The target is a DUF4240 domain-containing protein from Actinomycetes, possibly represented here by a single domain.

Target sequence: MREDLREELARRTEADQQVRNAWLAITSTRHSDPAGRDGAAGTDAADPAEREVLADRMREIDADNTAWLRAVIAEHGWPGETLVGPVGASDAWLIAQHADHDPEFQAECLELLRAAVVAGDASTRHLAYLTDRVLCARDEPQIYGTQFWRGPQGTDALGPRPIADPEHLDARRAAAGLEPFATYLAHMTA

The site was largely helical, spanning target residues A10 to H31, P86 to H98, R125 to Y129 and E179 to M188, together with the loop residues T146 and F148. The binder was a 65-residue miniprotein.

Starting sequence: MFTEEEKAFMKRMMRNLENLPDPDLDLDLLMQVMHDQMPGQPDFYRRFKPILEEHIKEIKERRKK

Folding the sequences together gives this model.
Amino acid sequence: MREDLREELARRTEADQQVRNAWLAITSTRHSDPAGRDGAAGTDAADPAEREVLADRMREIDADNTAWLRAVIAEHGWPGETLVGPVGASDAWLIAQHADHDPEFQAECLELLRAAVVAGDASTRHLAYLTDRVLCARDEPQIYGTQFWRGPQGTDALGPRPIADPEHLDARRAAAGLEPFATYLAHMTA
Amino acid sequence: MFTEEEKAFMKRMMRNLENLPDPDLDLDLLMQVMHDQMPGQPDFYRRFKPILEEHIKEIKERRKK
Repeated sequence: MREDLREELARRTEADQQVRNAWLAITSTRHSDPAGRDGAAGTDAADPAEREVLADRMREIDADNTAWLRAVIAEHGWPGETLVGPVGASDAWLIAQHADHDPEFQAECLELLRAAVVAGDASTRHLAYLTDRVLCARDEPQIYGTQFWRGPQGTDALGPRPIADPEHLDARRAAAGLEPFATYLAHMTA
Repeated sequence: MFTEEEKAFMKRMMRNLENLPDPDLDLDLLMQVMHDQMPGQPDFYRRFKPILEEHIKEIKERRKK
């Protein structure tokens, strides 16, 4: 195991998660105090400018993480569980999952992750999520029902992007180690 | 039982909430975001949600003092 890579993956995932949680906290604060008892009017951090600063920070982190992961792959191949441990492999997957600005890199990562899963060195759940991410980036029907949107114009209630062969969806989800779709849908649309 | 991935994610999330100025989050919105960040075993998020609720409550109680 490469402890140096595992530790760097942890640092990069920490940075990713810190900014995303900060963005979520800004979005949630007004909703959780409808009476304004927490001083939402006087400390309204839901300022659109503040949200944009965090969004820019997220884009910078994604771009830097993508460049770093590409270099790791060039030297070592996909960082699977043998190289970086199960937590490190999850961190590597997260970087790839969030590389939406570089869909060709995501597709490259997908094929590497697939091979790692076949070798027993990566998670079938990670493969399912990245598969759907790549398909959705290509405007193709997803396989596992993991990706959601508010419709093609962004104006609908949150729901799943188009799903291939929906009659057999739960069989595919179960084989990948995912919970039944109805349970996932309830979590996503609550 | 939580997997090593799940434990690491839980620890990181709880630490990040401790560092926020206002940890009071819409937990349903948080659940939506978390699935793209760490797809856990079936039932992971259902099992984690009450742990997270209690952690937020504990942070708020400590900050009142």

All structures and outcomes below were predicted computationally, and none was tested experimentally. Each mutant was compared with the parent sequence, the best design up to that point. Mutated positions always refer to the binder.

The first mutant combined L to F at position 30, H to I at position 35 and Q to D at position 41. L30 had packed on target L24, H35 had rested against target Y184, H187 and M188, and Q41 had grazed target R125. Predicted affinity decreased sharply. No reliable binding mode emerged, leaving the cause unresolved.

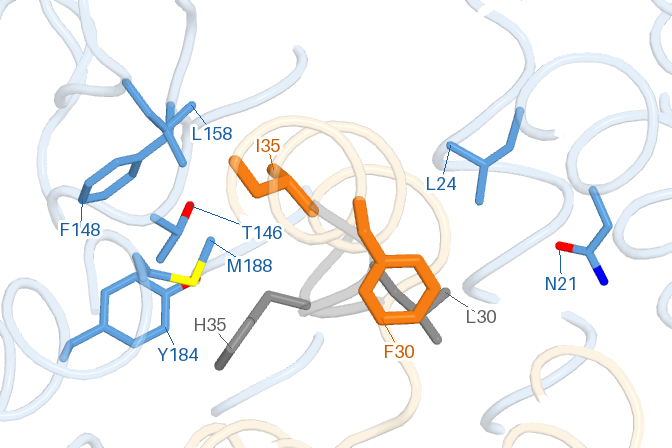
H to I at position 35 and L to F at position 30 near target L24, Y184 and M188, with old side chains gray, new ones orange and target residues blue. The close-ups each come from a single predicted structure, whose polar contacts are dashed; only those that persist from model to model count as bonds in the text.

Next came E to Y at position 4, L to A at position 20 and D to Q at position 43. E4 had brushed target V87, L20 had contacted target A22, and D43 had sat near the like-charged target E179. Much looser binding was predicted. The complex was uncertain, and any relief of charge repulsion apparently did not compensate.

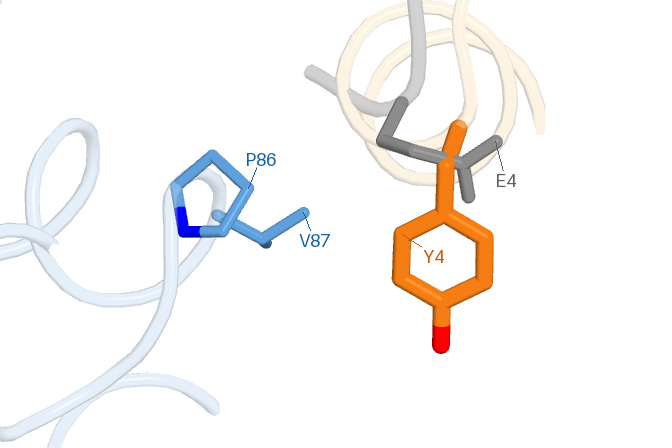
E to Y at position 4 near target P86 and V87, overlaid on the parent pose.

D to M at position 28 was paired with H to Y at position 35. D28 had lightly touched target A190, while H35 lay against target Y184, H187 and M188. The computed effect on binding was strongly negative. The binder could not be placed confidently; tyrosine may have been too bulky.

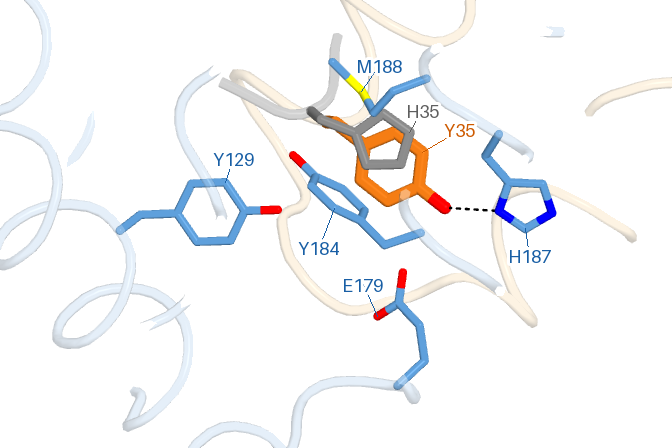
H to Y at position 35 among target Y129, Y184, H187 and M188.

L to W at position 20 and H to D at position 35 replaced the residues facing target A22 and the target Y184 patch, respectively. This mutant's predicted affinity fell steeply. Without a dependable structure, neither the added bulk nor the new charge could be blamed alone.

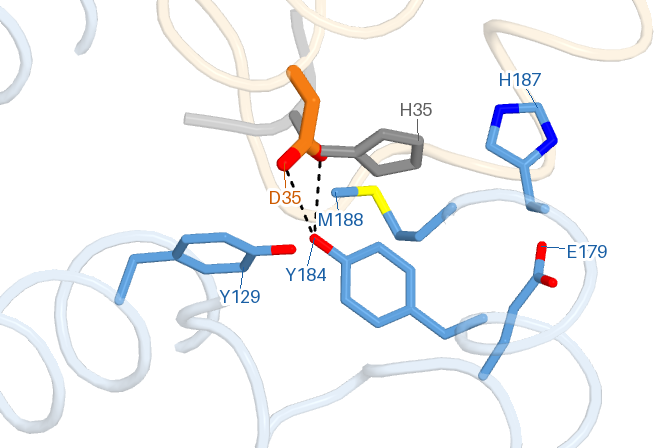
H to D at position 35 among target Y129, Y184, H187 and M188.

L to W at position 20, opposite target A22, was also combined with M to A at position 31, which had no stable target contact. Modelled binding became far looser. W20 packed on target N21 and A25, and A31 grazed target H187, but the backbone hydrogen bond from binder D26 to target S28 was lost, as was packing on target R125 and G177. The large indole may have shifted the binder.

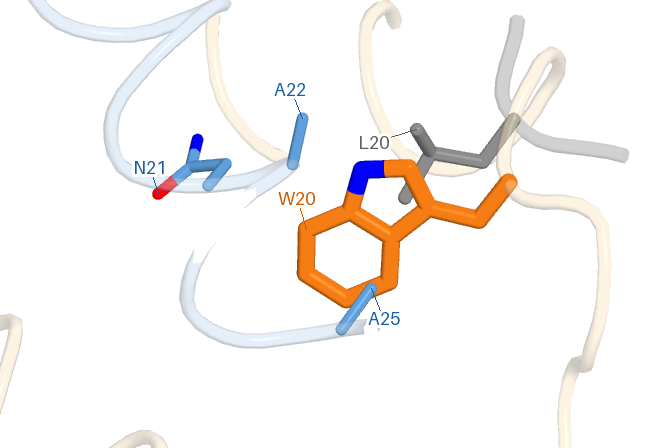
L to W at position 20 beside target N21, A22 and A25.

Another mutant carried E to D at position 4, L to A at position 20 and H to F at position 35, which had faced target V87, A22 and the Y184 patch, respectively. The predicted effect was severely negative. No trustworthy interface was available to explain it.

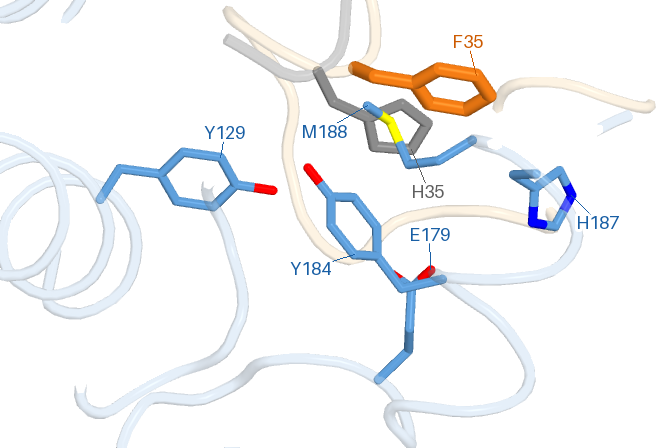
H to F at position 35 among target Y129, Y184, H187 and M188.

D to T at position 26 and D to S at position 36 removed two carboxylates. D26 had formed a backbone hydrogen bond with target S28, and D36 a salt bridge with target R133. Computed affinity dropped greatly. The pose was unresolved, possibly in part because serine cannot form that ion pair.

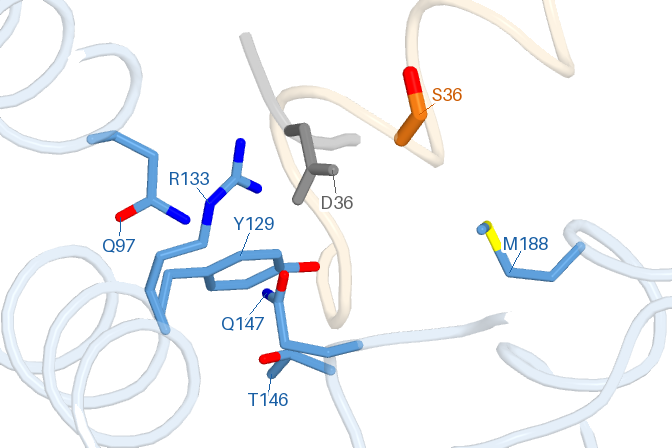
D to S at position 36 near target Y129 and R133, overlaid on the parent pose.

Q to E at position 37 accompanied P to A at position 42. Q37 had packed on target Q17, and P42 on target G177 and E179. These mutations gave much weaker predicted binding. No clear complex formed; a partly buried charge or the loss of proline's rigidity could have contributed.

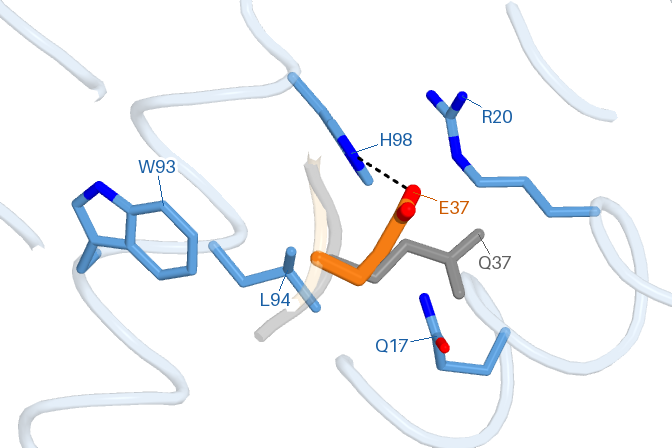
Q to E at position 37 near target Q17, R20, W93 and L94.

L to P at position 25, L to A at position 29 and Q to D at position 41 altered residues that had touched target A25, L24 and, lightly, R125. The modelled effect was strongly negative. Docking was uncertain. Proline lacks a backbone amide hydrogen and may have disturbed the binder's second helix.

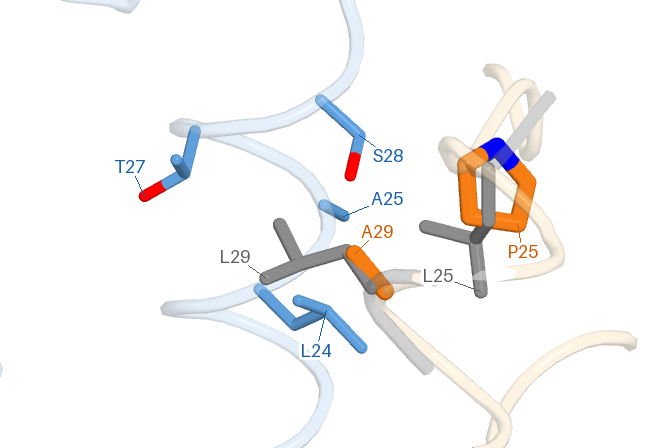
L to A at position 29 and L to P at position 25 near target L24 and A25, overlaid on the parent pose.

M to F at position 13 was tested with L to P at position 25. M13 had packed on target N21, and L25 on target A25. Predicted affinity decreased substantially. Neither new residue held a steady contact, although binder Y45 reached target H187. Losing two packing contacts plausibly outweighed that gain.

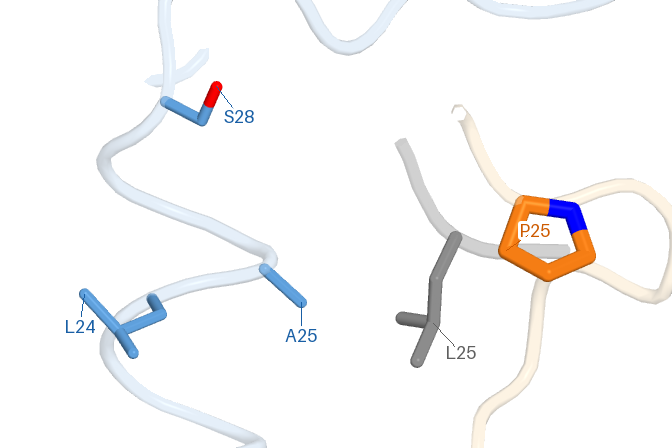
L to P at position 25 near target L24, A25 and S28.

The following mutant had D to Y at position 22, Q to L at position 32 and Q to Y at position 41. D22 had skimmed target A25 and T29, and Q41 target R125, while Q32 had packed on target M188 and hydrogen-bonded to its backbone. Far looser binding was computed. L32 packed on target L158 and M188, but both tyrosines remained peripheral. Hydrogen bonds to target M188, S28 and R125 disappeared, which the added packing apparently could not offset.

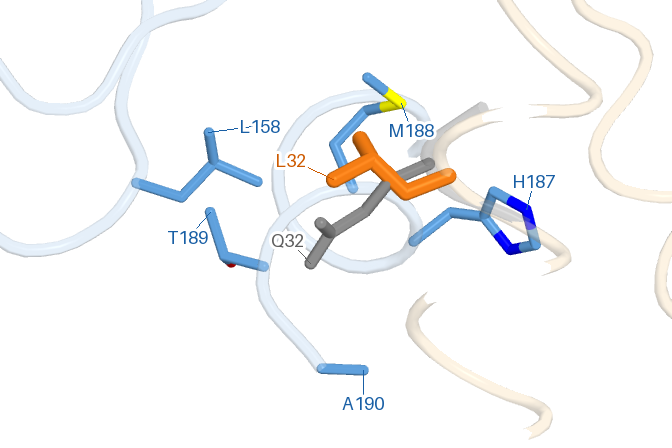
Q to L at position 32 near target L158, H187 and M188.

L to F at position 29 was joined by P to I at position 39. L29 had contacted target L24, while P39 had packed on target W93, R125, H126 and Y129, with a backbone hydrogen bond to R125. The effect on predicted binding was markedly negative. No credible pose resulted, and either larger side chain may have crowded the interface.

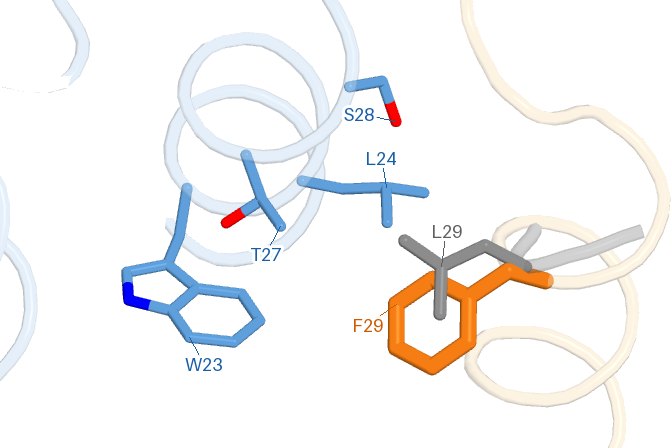
L to F at position 29 near target W23, L24 and S28, overlaid on the parent pose.

E to I at position 5, P to A at position 39 and Q to D at position 41 were made together. E5 had packed on target S90 and hydrogen-bonded to target H126, P39 had lain against target W93 and Y129, and Q41 had grazed target R125. Predicted affinity increased, and this mutant became the parent sequence. I5 packed on target P86, V87 and S90, a mostly nonpolar patch suited to isoleucine. A39 retained target W93, Y129 and the bond to R125, while binder D36 gained a backbone hydrogen bond to target H98. D41 stayed peripheral, making positions 5 and 39 the likelier contributors, although neither was isolated.

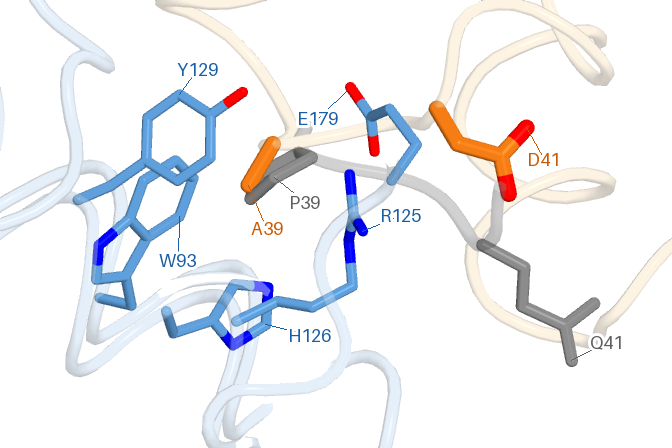
P to A at position 39 and Q to D at position 41 near target W93, R125, Y129 and E179.

On this parent, H to D at position 35 was combined with the reversion D to Q at position 41. H35 had hydrogen-bonded to target Y129 and H187 besides packing on the Y184 patch, and D41 had brushed target R125 and E179. Modelled binding held steady, and the parent was kept. D35 hydrogen-bonded to target Y184 and packed on M188, while Q41 packed on target R125. Histidine was therefore replaceable here, perhaps because aspartate could still hydrogen-bond.

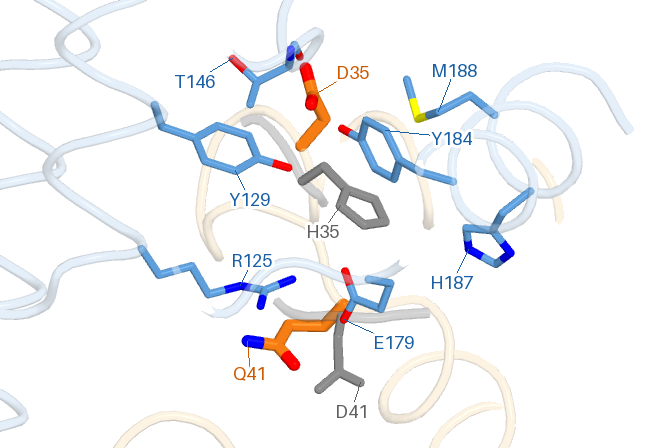
H to D at position 35 and D to Q at position 41 near target R125, Y184 and M188.

M to A at position 31 was then paired with V to Y at position 33. M31 had only just reached target H187, and V33 target L24. The predicted effect was positive, and both mutations were carried forward. A31 packed on target H187, perhaps because its small size allowed a closer approach. Y33 packed on target R20 and L24 and hydrogen-bonded to target N21, as did binder N16. The presence of A31 here suggested that W20 had caused the earlier loss, though the parents differed.

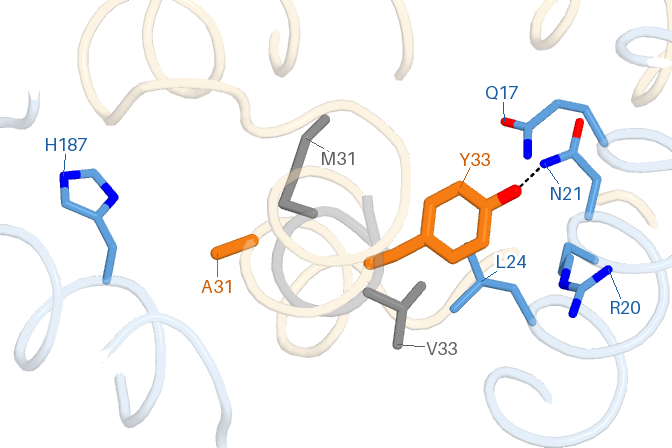
V to Y at position 33 and M to A at position 31 near target R20, N21, L24 and H187.

D to L at position 26 came with the reversion Y to V at position 33. D26 had packed on target S28 and made a backbone hydrogen bond to it, and Y33 had engaged target R20, N21 and L24. Computed affinity increased, giving a new parent sequence. L26 packed on target N21, while V33 barely reached target N21 and L24. Binder L25 gained target R30, and H35 gained hydrogen bonds to target Y184 and the T146 backbone. The second helix may have reseated, making the tyrosine contacts dispensable.

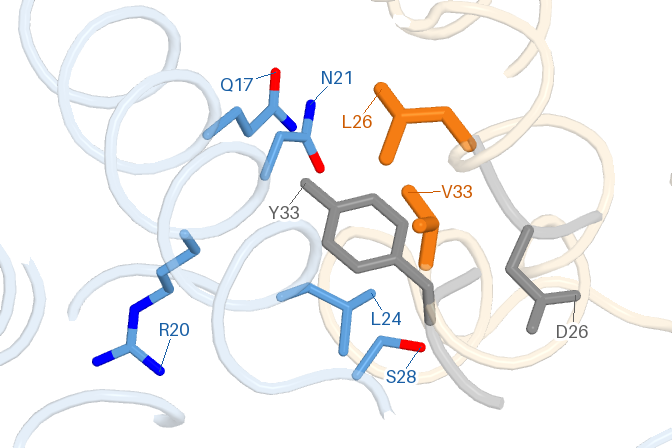
Y to V at position 33 and D to L at position 26 near target R20, N21, L24 and S28.

D to E at position 28 was combined with L to D at position 29. D28 had formed a salt bridge with target R30, and L29 had packed on target L24. Predicted binding was essentially unchanged, and the parent was retained. E28 made no lasting contact, but D29 kept target L24 and hydrogen-bonded to target S28, possibly compensating.

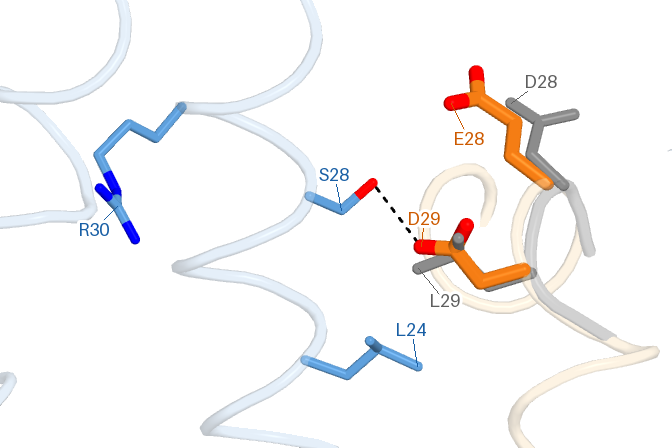
L to D at position 29 and D to E at position 28 near target L24, S28 and R30.

The best design carried E to I at position 5, D to L at position 26, M to A at position 31, P to A at position 39 and Q to D at position 41. Its interface was modelled confidently, and its predicted binding far exceeded that of the starting sequence.

Final sequence: MFTEIEKAFMKRMMRNLENLPDPDLLLDLLAQVMHDQMAGDPDFYRRFKPILEEHIKEIKERRKK

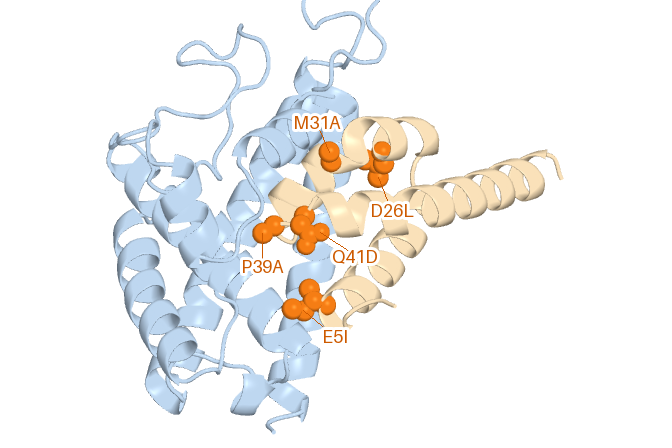
The final complex, with the target pale blue, the binder pale orange and side chains differing from the start as orange spheres.

Overall, the predictions favored aliphatic binder residues at position 5, against target P86 and S90, and at positions 25 and 26, against target A25, R30 and N21. They favored small side chains at position 31, beside target H187, and position 39, against target W93 and Y129, with backbone bonds from the binder loop to target R125. Position 35 appeared to suit a compact hydrogen-bonding residue facing target Y184. Binder R12 and R15 paired with target D91 and E14, binder N16 and Q37 hydrogen-bonded to target N21, and binder P42 packed on target E179, T183, Y184 and H187. Positions 28, 29, 33 and 41 tolerated some variation. The predictions disfavored mutants with tryptophan or alanine at position 20, proline at 25, hydrophobic or large aromatic replacements at 35, or isoleucine at 39, although each was tested only alongside other mutations.